# Minibinder design against a Bacillaceae XRE-family helix-turn-helix domain

The target is the XRE-family HTH domain of a DNA-binding transcriptional regulator from Bacillaceae.

Target sequence: MENNKTIKIGRLLAKVRSVKRLSQEDVEWASHISRKTISNLENDEQIPNLYTFGKLAKALGMKPSDLLIEIEKNTNYLLVIDQETEEKD

Starting binder sequence: MKSREELLKIVDEYLEFLTYFLIFRAKLLAEAAKDPKMKKEAIEYARQISETSKIIGELSELKIMFEKGELTNEEMDKKLKEIREKMKEV

The two are predicted to dock like this:
Amino acid sequence: MENNKTIKIGRLLAKVRSVKRLSQEDVEWASHISRKTISNLENDEQIPNLYTFGKLAKALGMKPSDLLIEIEKNTNYLLVIDQETEEKD
Amino acid sequence: MKSREELLKIVDEYLEFLTYFLIFRAKLLAEAAKDPKMKKEAIEYARQISETSKIIGELSELKIMFEKGELTNEEMDKKLKEIREKMKEV
């Protein structure tokens, strides 16, 4: 787990896809984002712009806002800030 | 061609998405501003907030015009394509 405050969302993207039992190829088909790009995003080698993020969400059967909330709530960043325990980071 | 109802749903979905993104980036900026080692991140978060705010404003104005009948479905669909291009820059 990275301890800097930079958002790393790739693992969570891969987890959401895996929970829905979708392959990268399934997401490629549904989103028209290449499988190479999907792999890069899931490995944090590339950061999605908002348009790409929205297309991923819809391929996963989710509203873009719901995917954003799910991922941002479950990152280290959200845990550090929303807990406001200072302190227990 | 998209119906009036479909276009309004897309606009509302975009507004909700952009609003949550803005909120999350504002939280990131507040935290990054506390840490001198995160100046580059803070500058990027501020840029994202600024661009997102502009898109929200444009969408809100488009929604008002569309609800008033000042835009056809084709015109609104074209405007939403332009919005998507702006989202690629965020």

All structures and binding effects here are predicted by a model, not measured in experiments.

## The Leu50 and Tyr51 patch and the helix 1 edge

The first mutant combines Leu28Met, Arg84Tyr and Met87Tyr in the binder. It scores far below the starting design, which serves as the reference. Originally, Leu28 meets target Ile7, while Arg84 and Met87 in helix 3 cover target Tyr51, with Met87 also reaching Leu50. Two rigid rings may crowd this patch, but the mutant has no reliable placement to confirm it.

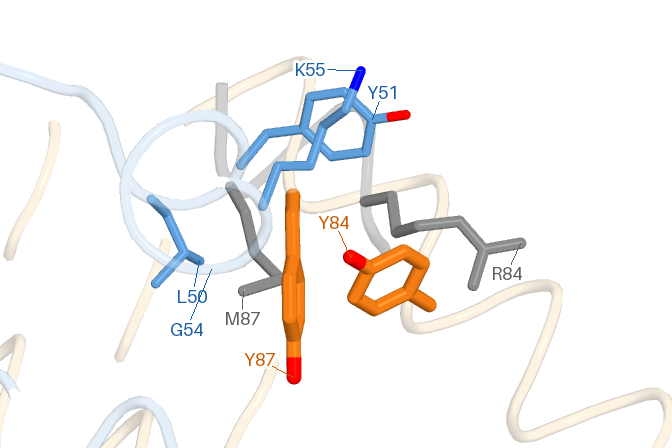
Met87Tyr and Arg84Tyr near target Leu50 and Tyr51, with old side chains gray, new ones orange and target residues blue. These views use one predicted model apiece and draw its polar contacts as dashes; some don't hold up in repeat predictions, and the text doesn't count them.

With Glu13His, Leu18Phe and Thr52His, predicted affinity is far lower. Phe18 and His52 press more closely against target Leu50, but His13 loses the glutamate's salt bridge to target Lys58. The binder shifts, and its Met87 gives up a backbone hydrogen bond to Leu50, so the added bulk may displace more than it fills.

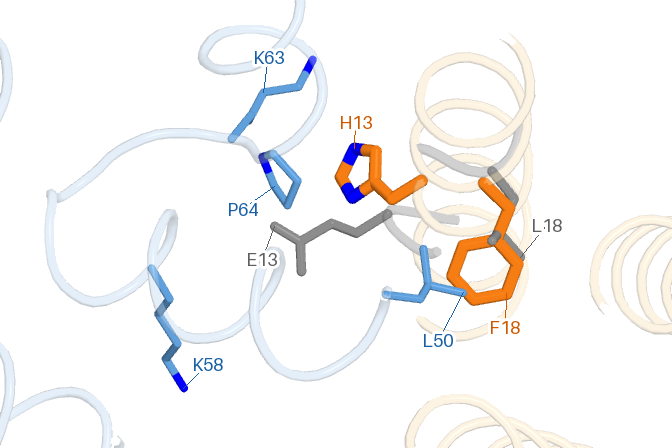
Glu13His and Leu18Phe with target Leu50, Lys58 and Pro64.

Leu28Ser, Arg84Leu and Lys88His together also score far below the reference. No dependable complex emerges. Serine offers target Ile7 little nonpolar surface, and the shorter helix 3 side chains may no longer span target Tyr51.

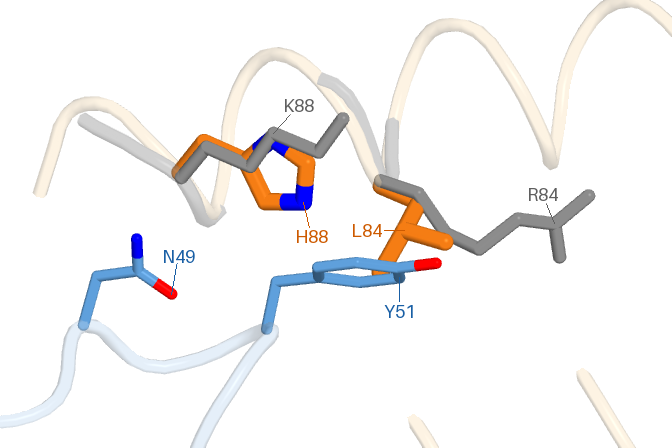
Lys88His and Arg84Leu, overlaid on the reference pose, near target Asn49 and Tyr51.

## The surface around Lys63 and Ser65

The combination of Glu13Asp, Glu16Arg and Lys39Arg makes predicted affinity much lower. The two glutamates form salt bridges with target Lys58 and Lys63, whereas Lys39 has no lasting contact. Shortening one acid and reversing the other's charge could break both bridges, though the mutant's position is uncertain.

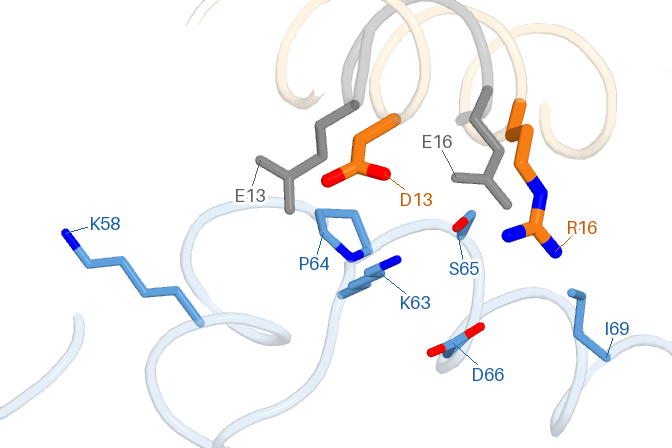
Glu16Arg and Glu13Asp near target Lys58, Lys63 and Asp66.

Glu16Arg returns with Lys27Ala and Ile55Leu, and this mutant scores below the reference. Arg16 pairs with target Asp66 instead of Lys63, Ala27 finds target Tyr77 and Ile81, and position 55 stays out of contact. As the binder shifts, its Glu13 loses target Lys58 and its Phe21 loses target Leu68, perhaps outweighing the gains.

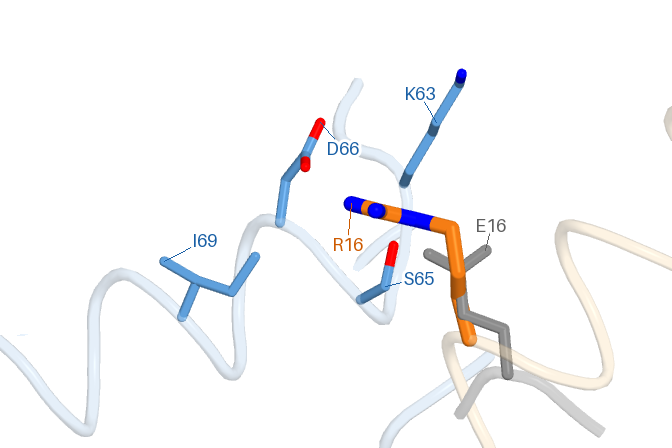
Glu16Arg with target Lys63, Ser65 and Asp66.

Joining Glu16Arg and Lys27Ala with Tyr20Leu gives higher predicted affinity, and all three carry forward. Tyr20 touched only target Ile69; in the shifted pose, Leu20 nestles among Ser65, Leu68 and Ile69. Arg16 rests on target Ser65 without a salt bridge, and Ala27 again meets target Tyr77 and Ile81. Leucine's compact fit plausibly separates this mutant from the previous one, although Ile55 is also restored.

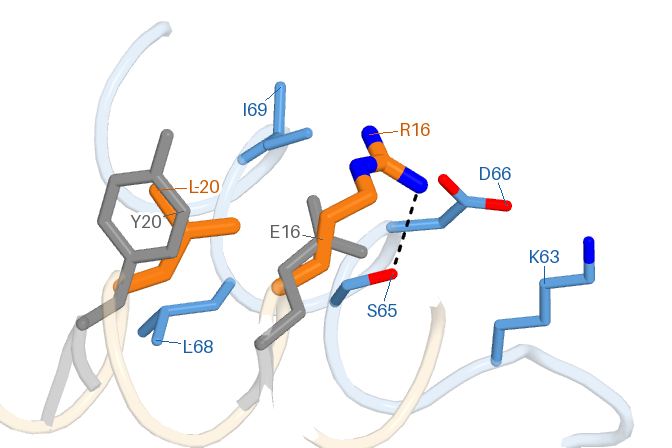
Tyr20Leu and Glu16Arg with target Ser65, Leu68 and Ile69.

## The hydrophobic center and the N-terminal loop

A mutant carrying Phe17Ser, Phe24Ala and Glu31Lys scores far below the new reference. It cannot be placed reliably. The mutations remove the Phe17 ring from target Leu50, Phe53, Gly54 and Pro64, and the Phe24 ring from target Ile9, Leu68 and Tyr77. Lysine also cannot accept hydrogen bonds from the target's Thr6 and Ile7 backbone as Glu31 can. Any of these changes could be costly.

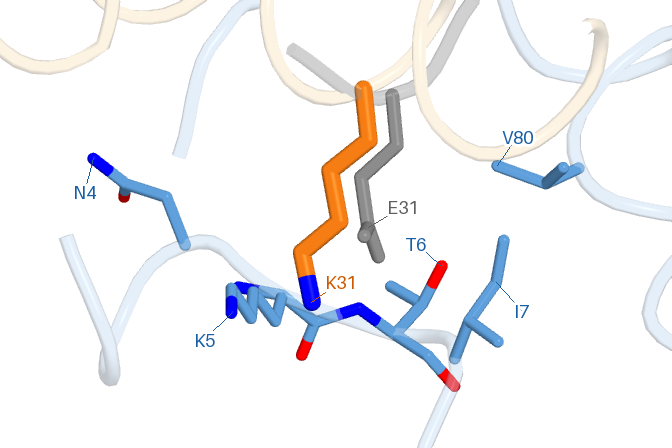
Glu31Lys, overlaid on the reference pose, beside target Thr6 and Ile7.

Predicted affinity is higher with Arg25Tyr, Met38Arg and Glu89Gly, making this mutant the reference. Arg25 only grazed target Asn49 and Leu50, whereas Tyr25 lies against Ile47 and hydrogen bonds to the Pro48 backbone, suiting a site that is both nonpolar and polar. Arg38 trades contact with target Met1 for a hydrogen bond to Asn4, despite the like charge of nearby Lys5. Gly89 makes no lasting contact. Both new hydrogen bonds may contribute.

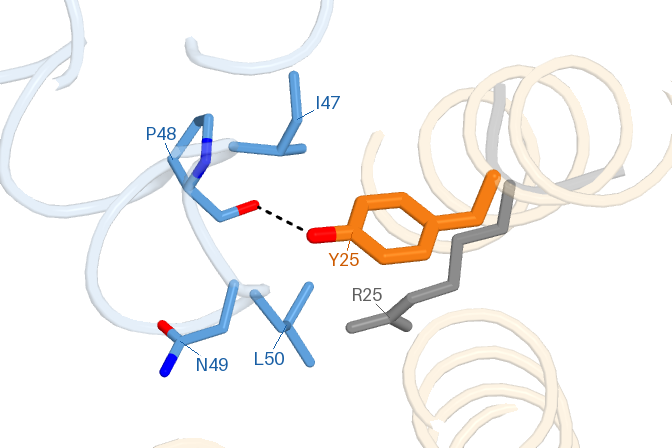
Arg25Tyr with target Ile47, Pro48 and Asn49.

Leu20Phe, Tyr25Trp and Ala27Tyr leave the binder scoring far below the reference. All three enlarge helix 1 side chains that already touch the target, at Leu68, Ile47 and Tyr77 respectively. Crowding is a reasonable guess, though the model finds no convincing arrangement.

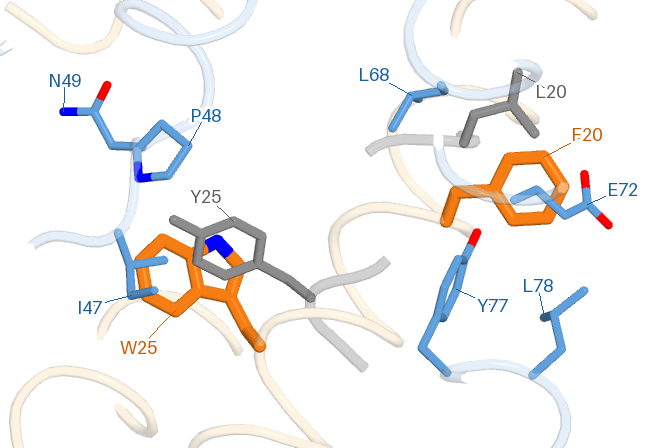
Leu20Phe and Tyr25Trp near target Ile47, Pro48 and Leu68.

Next come Lys34Ala, Glu51Gly and Leu62Ile, which score above the reference and are kept. Position 34 only brushes the target near Asn4 before and after, and the other two make no lasting contact. Binder Asp35 now reaches target Asn4, but the contacts do little to explain the gain.

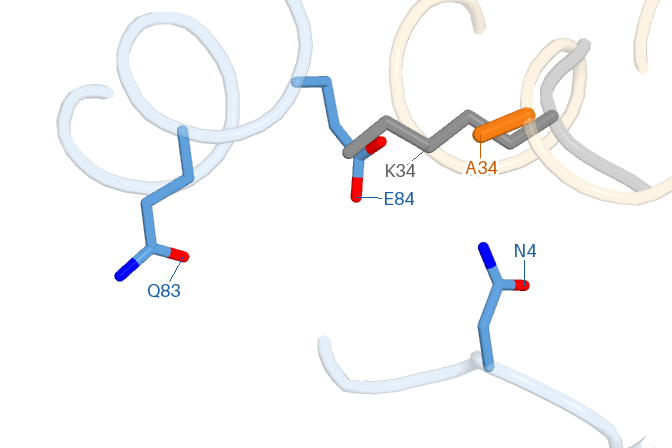
Lys34Ala near target Asn4, Gln83 and Glu84.

For Phe21Asp, Ile23Val and Lys88Met, predicted affinity is far lower. Phe21 covers target Asn49, Leu50 and Phe53, Ile23 skims the Tyr77 helix, and Lys88 lies along target Tyr51. The mutant's pose is unresolved, but putting a charge against Leu50 and Phe53 seems the likeliest cause.

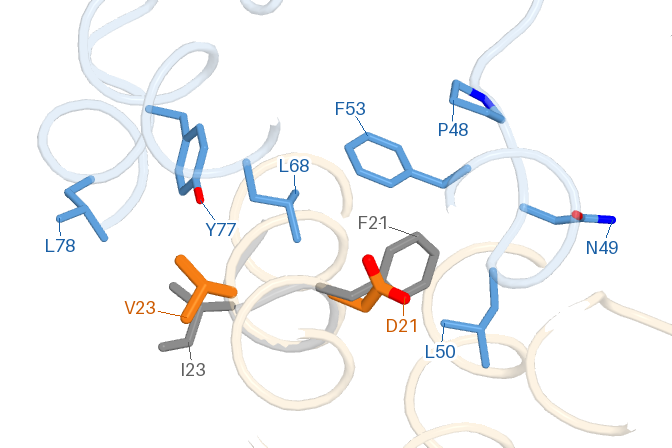
Phe21Asp and Ile23Val, overlaid on the reference pose, near target Leu50, Phe53 and Tyr77.

The Glu13Arg, Phe24Leu and Val90Ile mutant scores far below the reference. Leu24 retains target Leu68 and Tyr77 but loses Ile9, Ile47 and Ile71, suggesting that it underfills the pocket. Arg13 loses the glutamate's contact with target Lys63 and hydrogen bond to Ser65, while Ile90 touches target Leu50 as valine did.

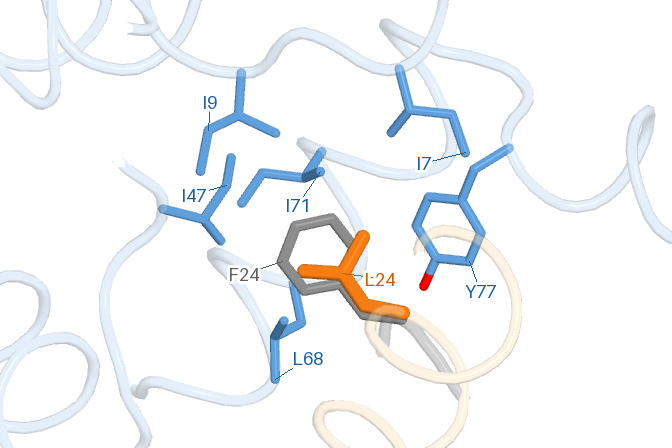
Phe24Leu among target Ile9, Ile47, Leu68, Ile71 and Tyr77.

Introducing Glu31Thr, Asp35Ile and Gln48Tyr sends predicted affinity far lower. Thr31 appears too short to maintain the glutamate's hydrogen bonds along target Asn4 to Ile7. Ile35 and the unchanged Arg38 both lose their links to target Asn4, and Tyr48 lacks the glutamine's hydrogen bond to the target's Leu50 backbone. Much of the polar anchoring thus disappears at once.

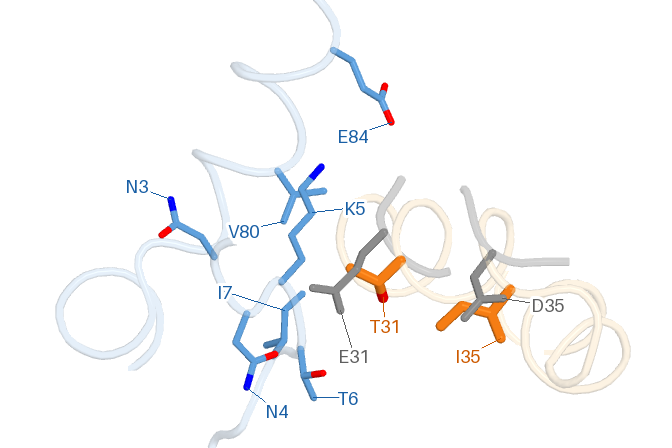
Glu31Thr and Asp35Ile beside target Asn4, Lys5, Thr6 and Ile7.

Tyr25His, Leu28Asp and Ala30Val likewise score far below the reference. With no trustworthy pose, the reasons are tentative: histidine may not reach the target's Pro48 backbone, aspartate is a poor partner for target Ile7, and valine adds branching beside target Glu84.

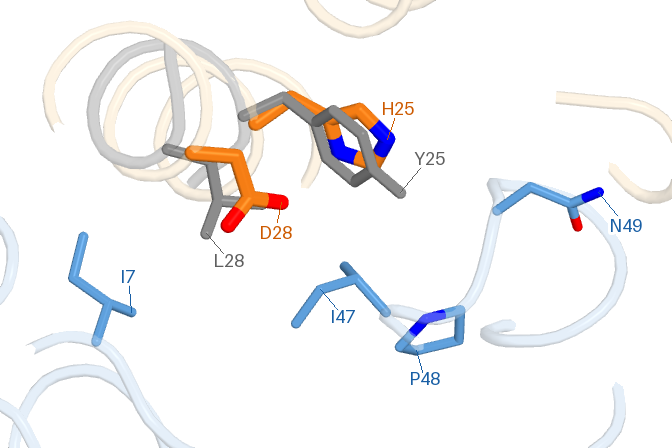
Leu28Asp and Tyr25His, overlaid on the reference pose, near target Ile7, Ile47 and Pro48.

## The Tyr77 helix and the interface rim

Predicted affinity is much lower for Ala27Met, Ala34Gln and Lys88Trp. Met27 keeps target Tyr77 but loses Ile81, and Gln34 makes no lasting contact. Trp88 leaves target Tyr51 for Gly54 and Pro64, while binder Phe17 loses Gly54, so the tryptophan may intrude on an occupied site.

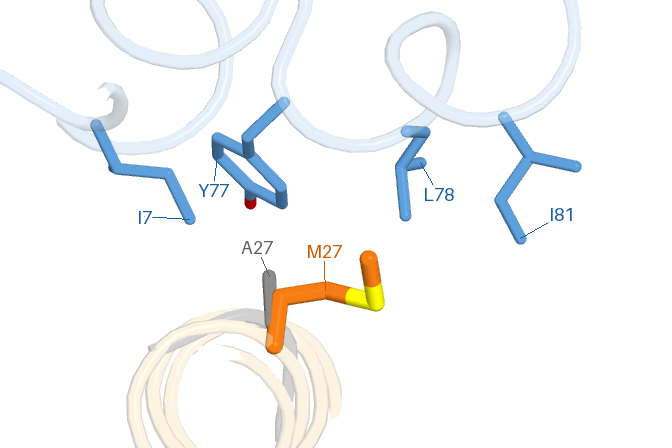
Ala27Met near target Tyr77 and Ile81.

Glu13Tyr, Ala26Gln and Pro36Ala score about level with the reference, which stays in place. Tyr13 keeps target Lys63 and exchanges the Ser65 hydrogen bond for contact with Pro64, possibly an even trade. Position 26 still only skims target Ile81, position 36 stays out of contact, and binder Leu20 loses target Ile69.

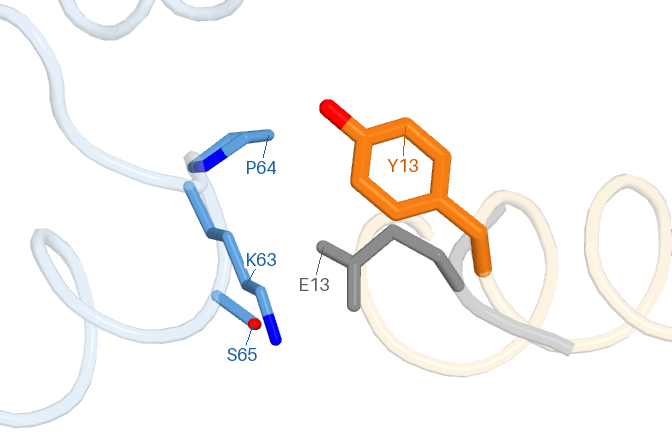
Glu13Tyr with target Lys63, Pro64 and Ser65.

## The interface as a whole

The best design carries Glu16Arg, Tyr20Leu, Arg25Tyr, Lys27Ala, Lys34Ala, Met38Arg, Glu51Gly, Leu62Ile and Glu89Gly. It scores far above the starting design, with a confidently predicted interface.

Final binder sequence: MKSREELLKIVDEYLRFLTLFLIFYAALLAEAAADPKRKKEAIEYARQISGTSKIIGELSEIKIMFEKGELTNEEMDKKLKEIREKMKGV

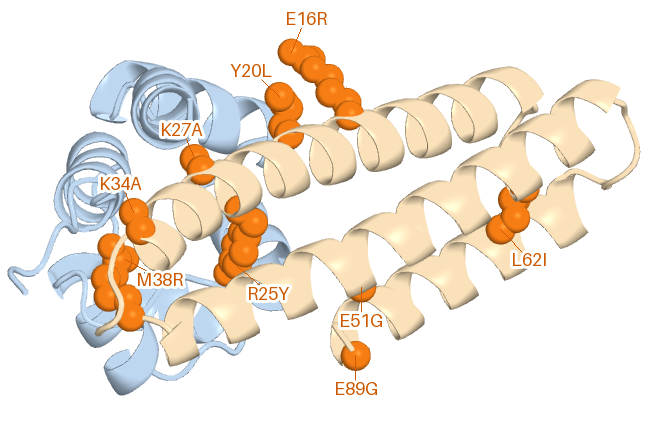
The final complex, with the target pale blue, the binder pale orange and side chains that differ from the start as orange spheres.

Every mutant changes three residues, so preferences at single positions are inferences. The predictions favor a hydrophobic face on binder helix 1: Phe17 and Phe21 over target Leu50 and Phe53, and Phe24 in the pocket lined by target Ile9, Ile47, Leu68, Ile71 and Tyr77. Around these rings, they favor leucine at 20 against target Leu68 and Ile69, leucine at 28 against Ile7, and a small alanine at 27 facing Tyr77 and Ile81.

The favored polar anchors are binder Glu31 and Arg38 on the target's N-terminal loop, Tyr25 on its Pro48 backbone and Gln48 on its Leu50 backbone. Binder Met87 and Lys88 provide flexible cover for target Leu50 and Tyr51, while rim position 13 appears to accept glutamate or tyrosine.

The predictions argue against shrinking the central phenylalanines, placing acids at 21 or 28, replacing Glu31, and adding bulk at 20, 27, 87 or 88.